# Fitting two helices against a Lacrimispora regulator

The starting design is a 78-residue minibinder that lays two helices against the C-terminal region of its target, a helix-turn-helix transcriptional regulator from Lacrimispora.

Target sequence: MKGGQIMYDIFEQLLQKNGVTAYKVSKETGVTQSTLSDWKRGRSTPKTDNMKKIADYFGVTVDYLMTGEDAKVTTPEVSRIETLAAHFEGEEITDEEMEEIMNYVKFVKSRRKK

Starting design: SPGETEEERRRRIRMSLTMQLLRIARRVMRAVRMKTRRIRRNAKGMSKREVMRKIMRVRMKGMVILKLIPQVIDQINQ

The two are predicted to dock like this:
């Protein structure tokens, strides 16, 4: 079992999901490009300190980077926004759906007055 | 994760939720661009006014969703 390559596949999925390049991650985290290149090529796996920096950048755990298993944290608010975005991406939002969005905005604003 | 404090866990959770929301915002902005391009490509036989109306409707729908994101980010990070 080649754990380093599995971990790199997870890293690549995170790059795609977050719309960033390995270069940007290198600049933002301080993990060198050579470290990331060696990882991609299967020569070595980043040390724990570097894995921590990468995990922190993406908002995931080191365990997730190493195994691909971690429960994604979400809230009802984030999940609702994800659902609205997915509907918008795939189909035109109906007038009924737009009313639901506007009611949600109104609800969020009323909680701020408290 | 084993070994993290409750404060570290809460900070990690807030960052994860924030990153999810920012990713959603980028997806919505991309969708607006793609729908706009499709409208312009399929504009044969349409007046310029009709094309702009369709584009503005797409933009309005995207804007409503995009306005929610900073509100929820602020709630997460207060």
């Amino acid at each position: 079992m080649k754990g380093g390559q599995i971990m790199y596949d997870i890293f690549e999925q995170l790059l795609q999901k977050n719309g960033v390049t390995a270069y940007k991650v290198s600049k933002e985290t301080g993990v060198t490009q050579s470290t990331l290149s060696d990882w991609k090529r299967g020569r070595s796996t980043p040390k724990t300190d570097n894995m921590k920096k990468i995990a922190d950048y993406f908002g995931v755990t080191v365990d997730y980077l190493m195994t691909g298993e971690d429960a994604k944290v979400t809230t009802p608010e984030v999940s609702r926004i994800e659902t609205l975005a997915a509907h918008f991406e795939g189909e035109e939002i109906t007038d009924e759906e737009m009313e639901e969005i506007m009611n949600y905005v109104k609800f969020v604003k009323s909680r701020r007055k408290k | 994760s084993p070994g993290e404090t409750e404060e570290e866990r809460r900070r990690r959770i807030r960052m994860s939720l924030t990153m999810q929301l920012l990713r959603i915002a980028r997806r919505v902005m991309r969708a607006v661009r793609m729908k706009t391009r499709r409208i312009r490509r399929n504009a044969k036989g349409m007046s310029k006014r009709e094309v702009m109306r369709k584009i503005m409707r797409v933009r309005m729908k995207g804007m409503v969703i995009l306005k929610l994101i900073p509100q929820v980010i602020d709630q997460i990070n207060q």

Binder helix 1 runs from the target's V73 to its F88 and E89, while helix 2 covers the target's M98, M102, Y104 and V105. Both touch target I81 and F88.

Every structure and binding outcome here is computed, and none is measured. Each step mutates the template, the best design so far.

## The middle of the interface

What would you expect from L21Y, R23E, K35D and D74P?

Result: Expect much weaker binding. The variant has no reliable pose. In the template, L21 nestles against target V78 and I81, and K35 hydrogen-bonds to the backbone of target F88. Tyrosine may crowd the first site and aspartate fall short of the second, while proline could disrupt helix 2.

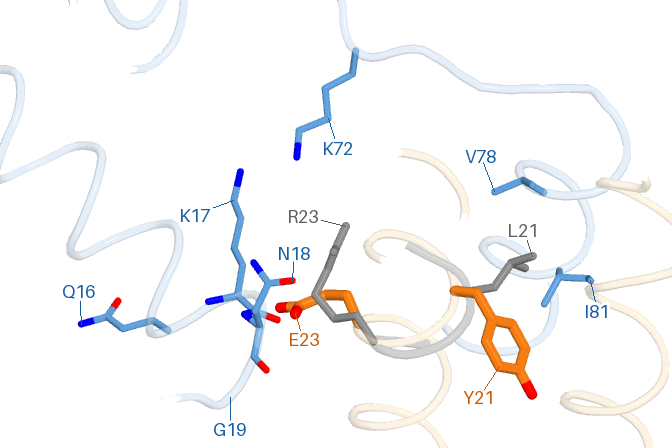
L21Y and R23E overlaid on the earlier pose near target K17, V78 and I81, with old side chains gray, new ones orange and target residues blue. Dashes in these pictures mark polar contacts in a single prediction; the text counts only contacts that most of the models share.

Would ordering S1T, Q20P, G62L and V64T give us a better binder?

Result: No, a much worse one is predicted. The binding position becomes uncertain. Q20 hydrogen-bonds to the backbone of target V73, which proline's side chain cannot do. V64T also puts a polar group against the target's greasy M98, I101 and M102. Either could contribute.

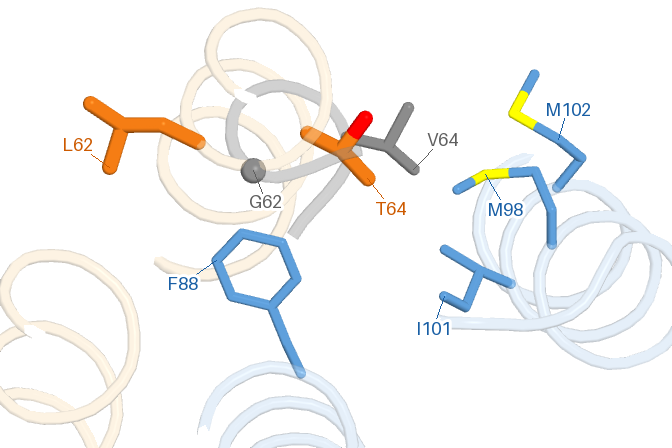
V64T and G62L overlaid on the earlier pose near target F88, M98, I101 and M102.

Would the L21I, L68A variant bind better or worse than the template?

Result: Worse, by prediction. No convincing complex forms. Both leucines touch target I81, and L68 also reaches target Y104 and V105. Alanine probably leaves a gap there, though isoleucine's different branching at 21 may matter too.

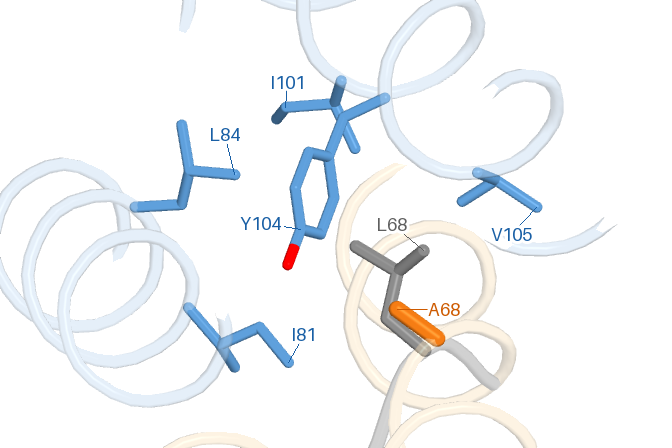
L68A near target I81, Y104 and V105.

Do I24R, R27Q, A31L and D74N improve complementarity?

Result: No, predicted binding worsens. The pose is unresolved. Arginine brings charge beside target I81, glutamine cannot keep R27's salt bridges to target E82 and E89, and leucine may be too large where A31 meets target F88.

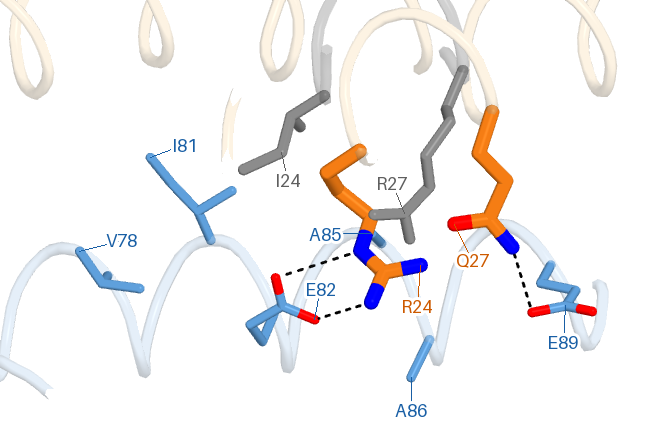
I24R and R27Q near target I81, E82 and E89.

## The end of helix 2 and the middle of helix 1

What would you expect from Q71L alone?

Result: Expect stronger binding, probably. Q71 rests only on target R112, whereas leucine also reaches target V108 and K109. Lysine and arginine have long hydrocarbon stems, which likely make this charged-looking patch a good home for a nonpolar side chain. Q71L enters the template.

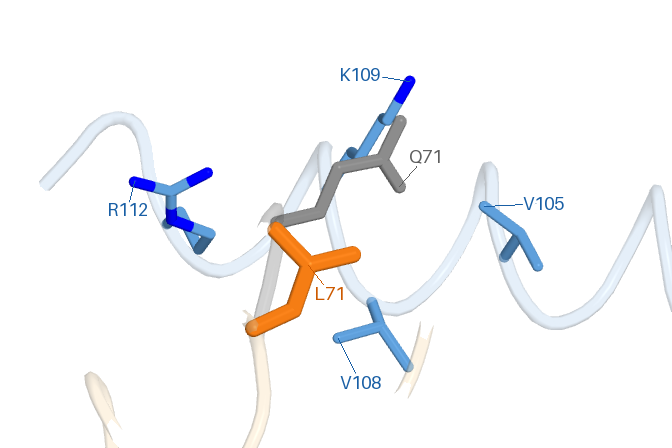
Q71L near target V108, K109 and R112.

Would ordering I24A with Q75L give us a better binder?

Result: Yes, a better one is predicted. Q75 only grazes the target, but L75 settles against target E77 and R111. A24 gives up most of the isoleucine's contact with target I81 and E82. R27 trades its bridge to target E82 for contact with target A85 and A86, and L71 loses target V108. Smaller residue 24 may let helix 1 reseat, but the credit is shared, and both mutations are kept.

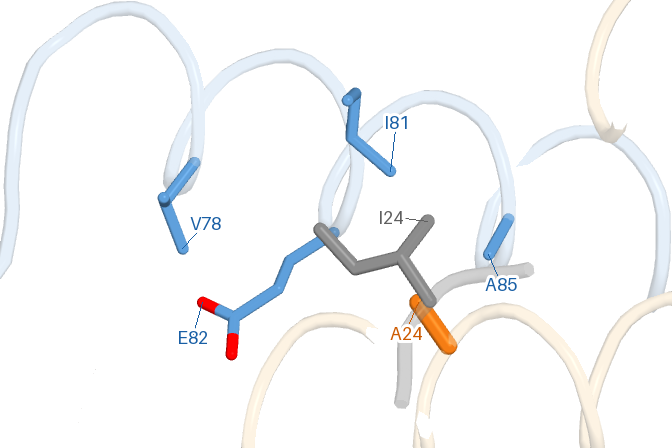
I24A near target I81, E82 and A85.

## The charged rim

Would the R12L, Q20D, R27E, L71E variant bind better or worse?

Result: Worse than the template, as modelled. D20 and E71 form salt bridges with target K72 and R112, respectively. However, D20 loses the hydrogen bond to target V73 and sits near the like-charged target E82, E27 loses the bridge to target E89, and residue 12 leaves the target. The new ion pairs apparently cannot cover those costs.

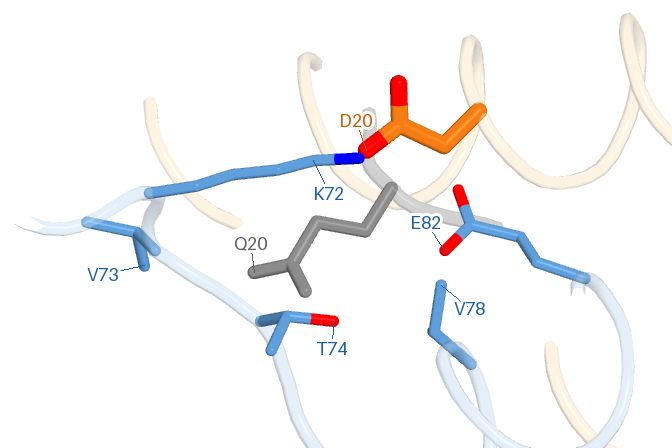
Q20D near target K72, V73 and E82.

Do Q20R, R23A, K61E and P70A improve complementarity?

Result: Yes, predicted binding improves. R20 keeps the hydrogen bond to target V73 and adds a salt bridge to target E82. E61 lies against target F88, I93 and M98, while the hydrogen bond to the backbone of target I93 passes from residue 61 to R57. A23 drops contacts with target K17 and N18. A70 touches no target residue, but removing proline may steady helix 2. No single cause is isolated, and all four join the template.

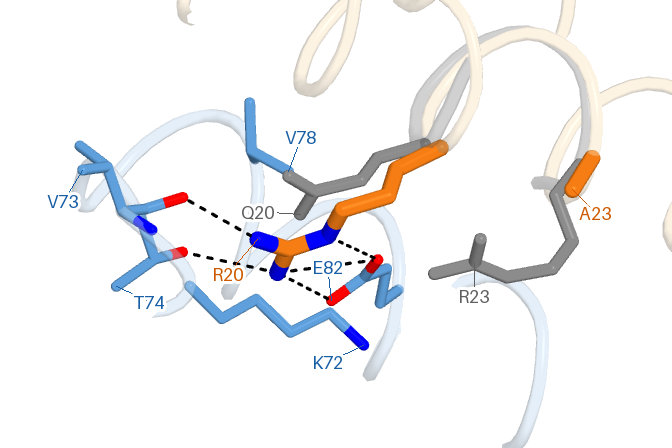
Q20R and R23A near target V73 and E82, with the old binder overlaid on the new pose.

What would you expect from L17M with R27I?

Result: Expect roughly unchanged binding. Methionine touches target V78 just as leucine does. I27 loses the salt bridge to target E89 but lies against that residue and target A85, so nonpolar contact may compensate. The template stays.

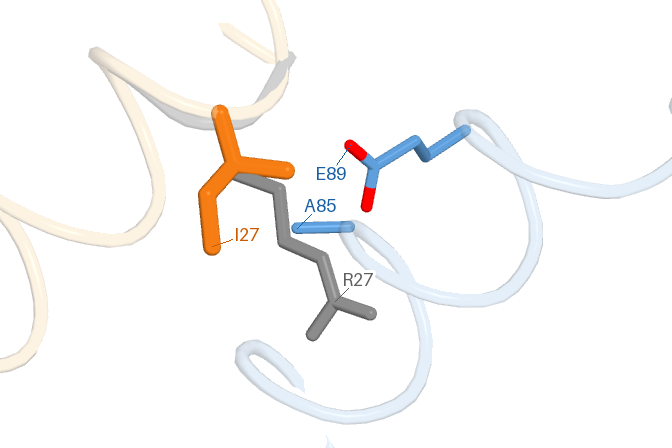
R27I near target A85 and E89, with the old binder overlaid on the new pose.

## The flanks of the interface

Would ordering R9N, K35W, V72H and D74W give us a better binder?

Result: No, the prediction is far worse. W35 spreads over target F88, E91 and E92 but loses a hydrogen bond to the backbone of target E91. W74 gives up a salt bridge to target R112. H72 hydrogen-bonds to target Y104 but loses valine's contacts with target E77 and V108. Larger rings do not seem to mean a better fit.

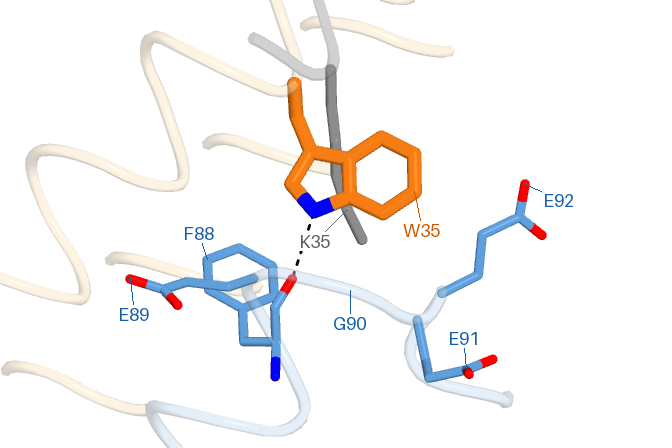
K35W near target F88, E91 and E92.

Would the S1Q, I13M, V72A, Q78K variant bind better or worse?

Result: Much worse, in the prediction. A72 touches only target V73, abandoning target E77, I81 and V108. K78 loses glutamine's hydrogen bond to the backbone of target K113. Residues 1 and 13 make little or no contact, so the binder's C-terminal end is the likelier source of trouble.

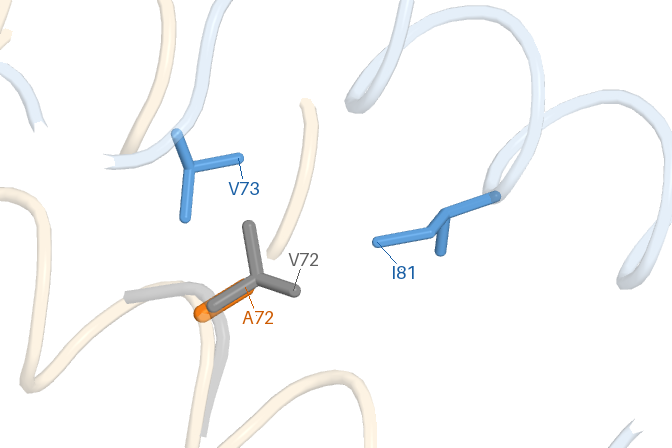
V72A near target V73 and I81, with the old binder overlaid on the new pose.

Do R12E, L17P, R30K and K67Y improve complementarity?

Result: No, predicted binding is about the same. Y67 replaces a lysine uncomfortably close to target K109 and rests on target V105. Meanwhile, K30 loses the bridge to target E89, P17 only brushes target V78, and E12 approaches the like-charged target E82. Gains and losses may cancel, and the template is retained.

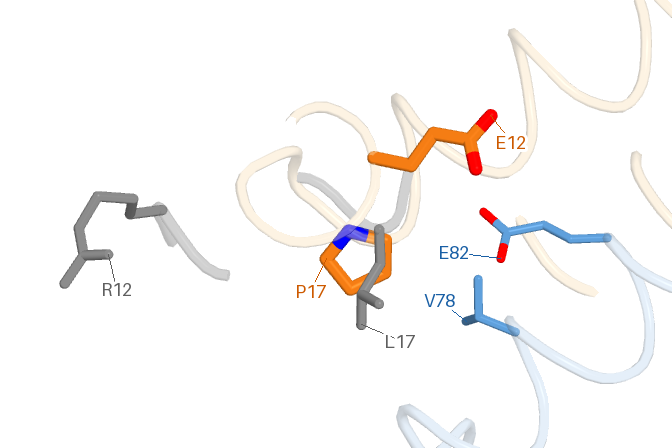
L17P and R12E near target V78 and E82, with the old binder overlaid on the new pose.

## Along the target's V78 to M102 stretch

What would you expect from A24I, R27W, K35N and V64H?

Result: Expect far weaker binding. No dependable placement emerges. Histidine puts a polar ring where V64 meets target M98 and M102, and asparagine may not reach K35's backbone partners. Residues 24 and 27 both grow, although I24 is accommodated in the starting design.

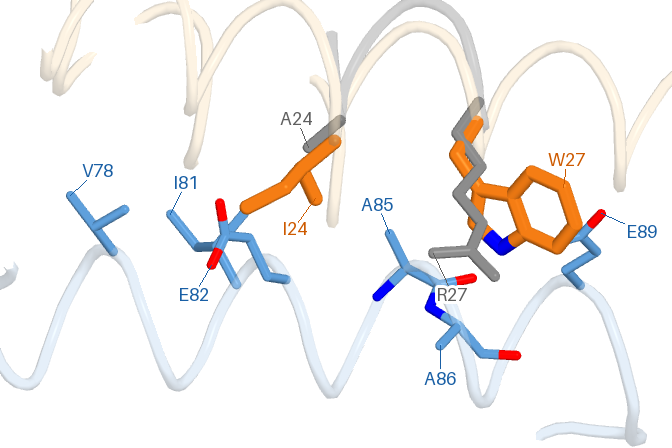
R27W and A24I overlaid on the earlier pose near target I81, A85 and E89.

Would ordering P2E, R20E, R27K and K67Q give us a better binder?

Result: No, a far worse one is predicted. The docking is uncertain. R20E reverses the charge that pairs with target E82, echoing the earlier Q20D. Repulsion is a plausible cause, though neither acid is tested alone.

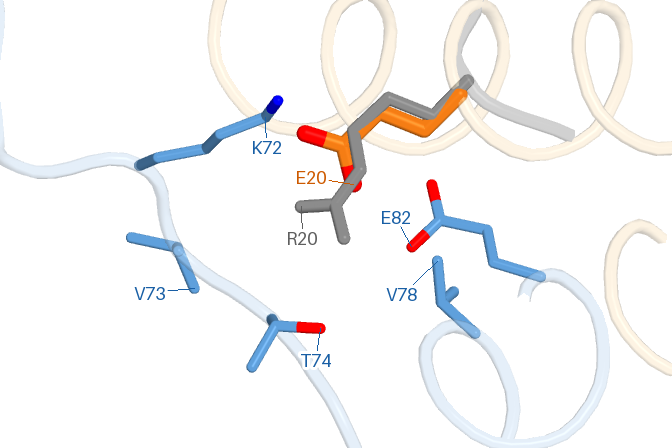
R20E overlaid on the earlier pose near target V73 and E82.

Would the V28R, R57V variant bind better or worse?

Result: Far worse, as computed. It finds no settled pose. V28 fits against target A85 and F88, an awkward place for a long, charged arginine. Valine at 57 cannot supply R57's salt bridge to target D95 or its hydrogen bond to target I93.

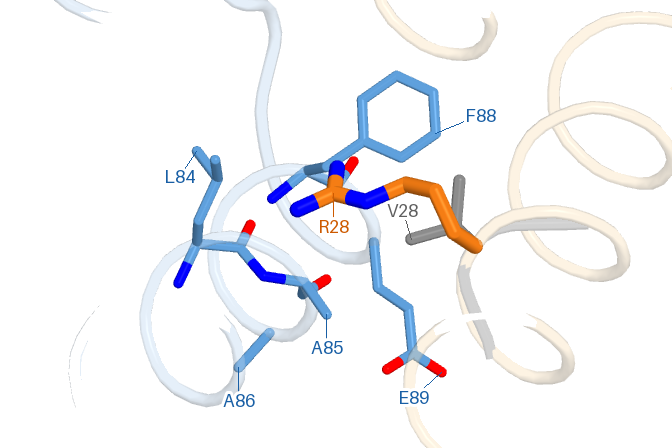
V28R overlaid on the earlier pose near target A85 and F88.

Do L17M, A31L, R57I and I76M improve complementarity?

Result: No, predicted binding worsens sharply. The complex is poorly defined. L17M is tolerated in an earlier step, and I76 hardly meets the target. Suspicion falls on crowding at 31, beside target F88, and on losing R57's polar contacts.

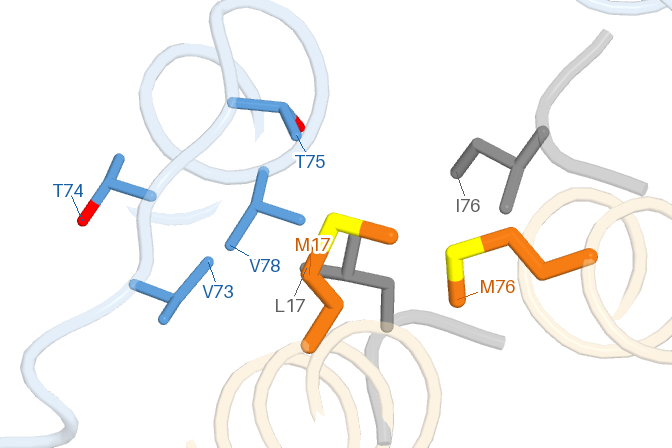
L17M and I76M near target V73, T75 and V78.

## What this target wants

The best design carries Q20R, R23A, I24A, K61E, P70A, Q71L and Q75L. It has a confidently modelled interface and is predicted to bind far better than the start.

Final design: SPGETEEERRRRIRMSLTMRLLAAARRVMRAVRMKTRRIRRNAKGMSKREVMRKIMRVRMEGMVILKLIALVIDLINQ

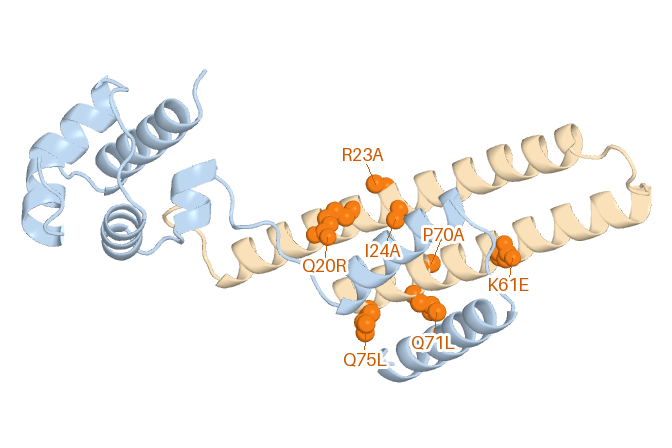
The final complex, with the target pale blue, the binder pale orange and side chains that differ from the start as orange spheres.

The predictions favor a snug aliphatic core: binder L21, L68, I69 and V72 around target I81; V28, A31, V32 and I65 around target F88; and V64 on the target's methionines. They also favor leucine at 71, the only mutation tested alone, and support leucine at 75 paired with alanine at 24.

At the rim, they favor long, positive side chains: binder R20 for target E82, R57 for target D95, and K35 for the backbone of target F88 and E91. Binder D74 and Q78 hold target R112 and K113. Positions 17 and 27 look more forgiving.

The predictions argue against acids at 20, charged or bulky residues in the core, shrinking 68 or 72, and nonpolar replacements for R57. Each of those warnings comes from mutations made in combination, so the blame remains an inference.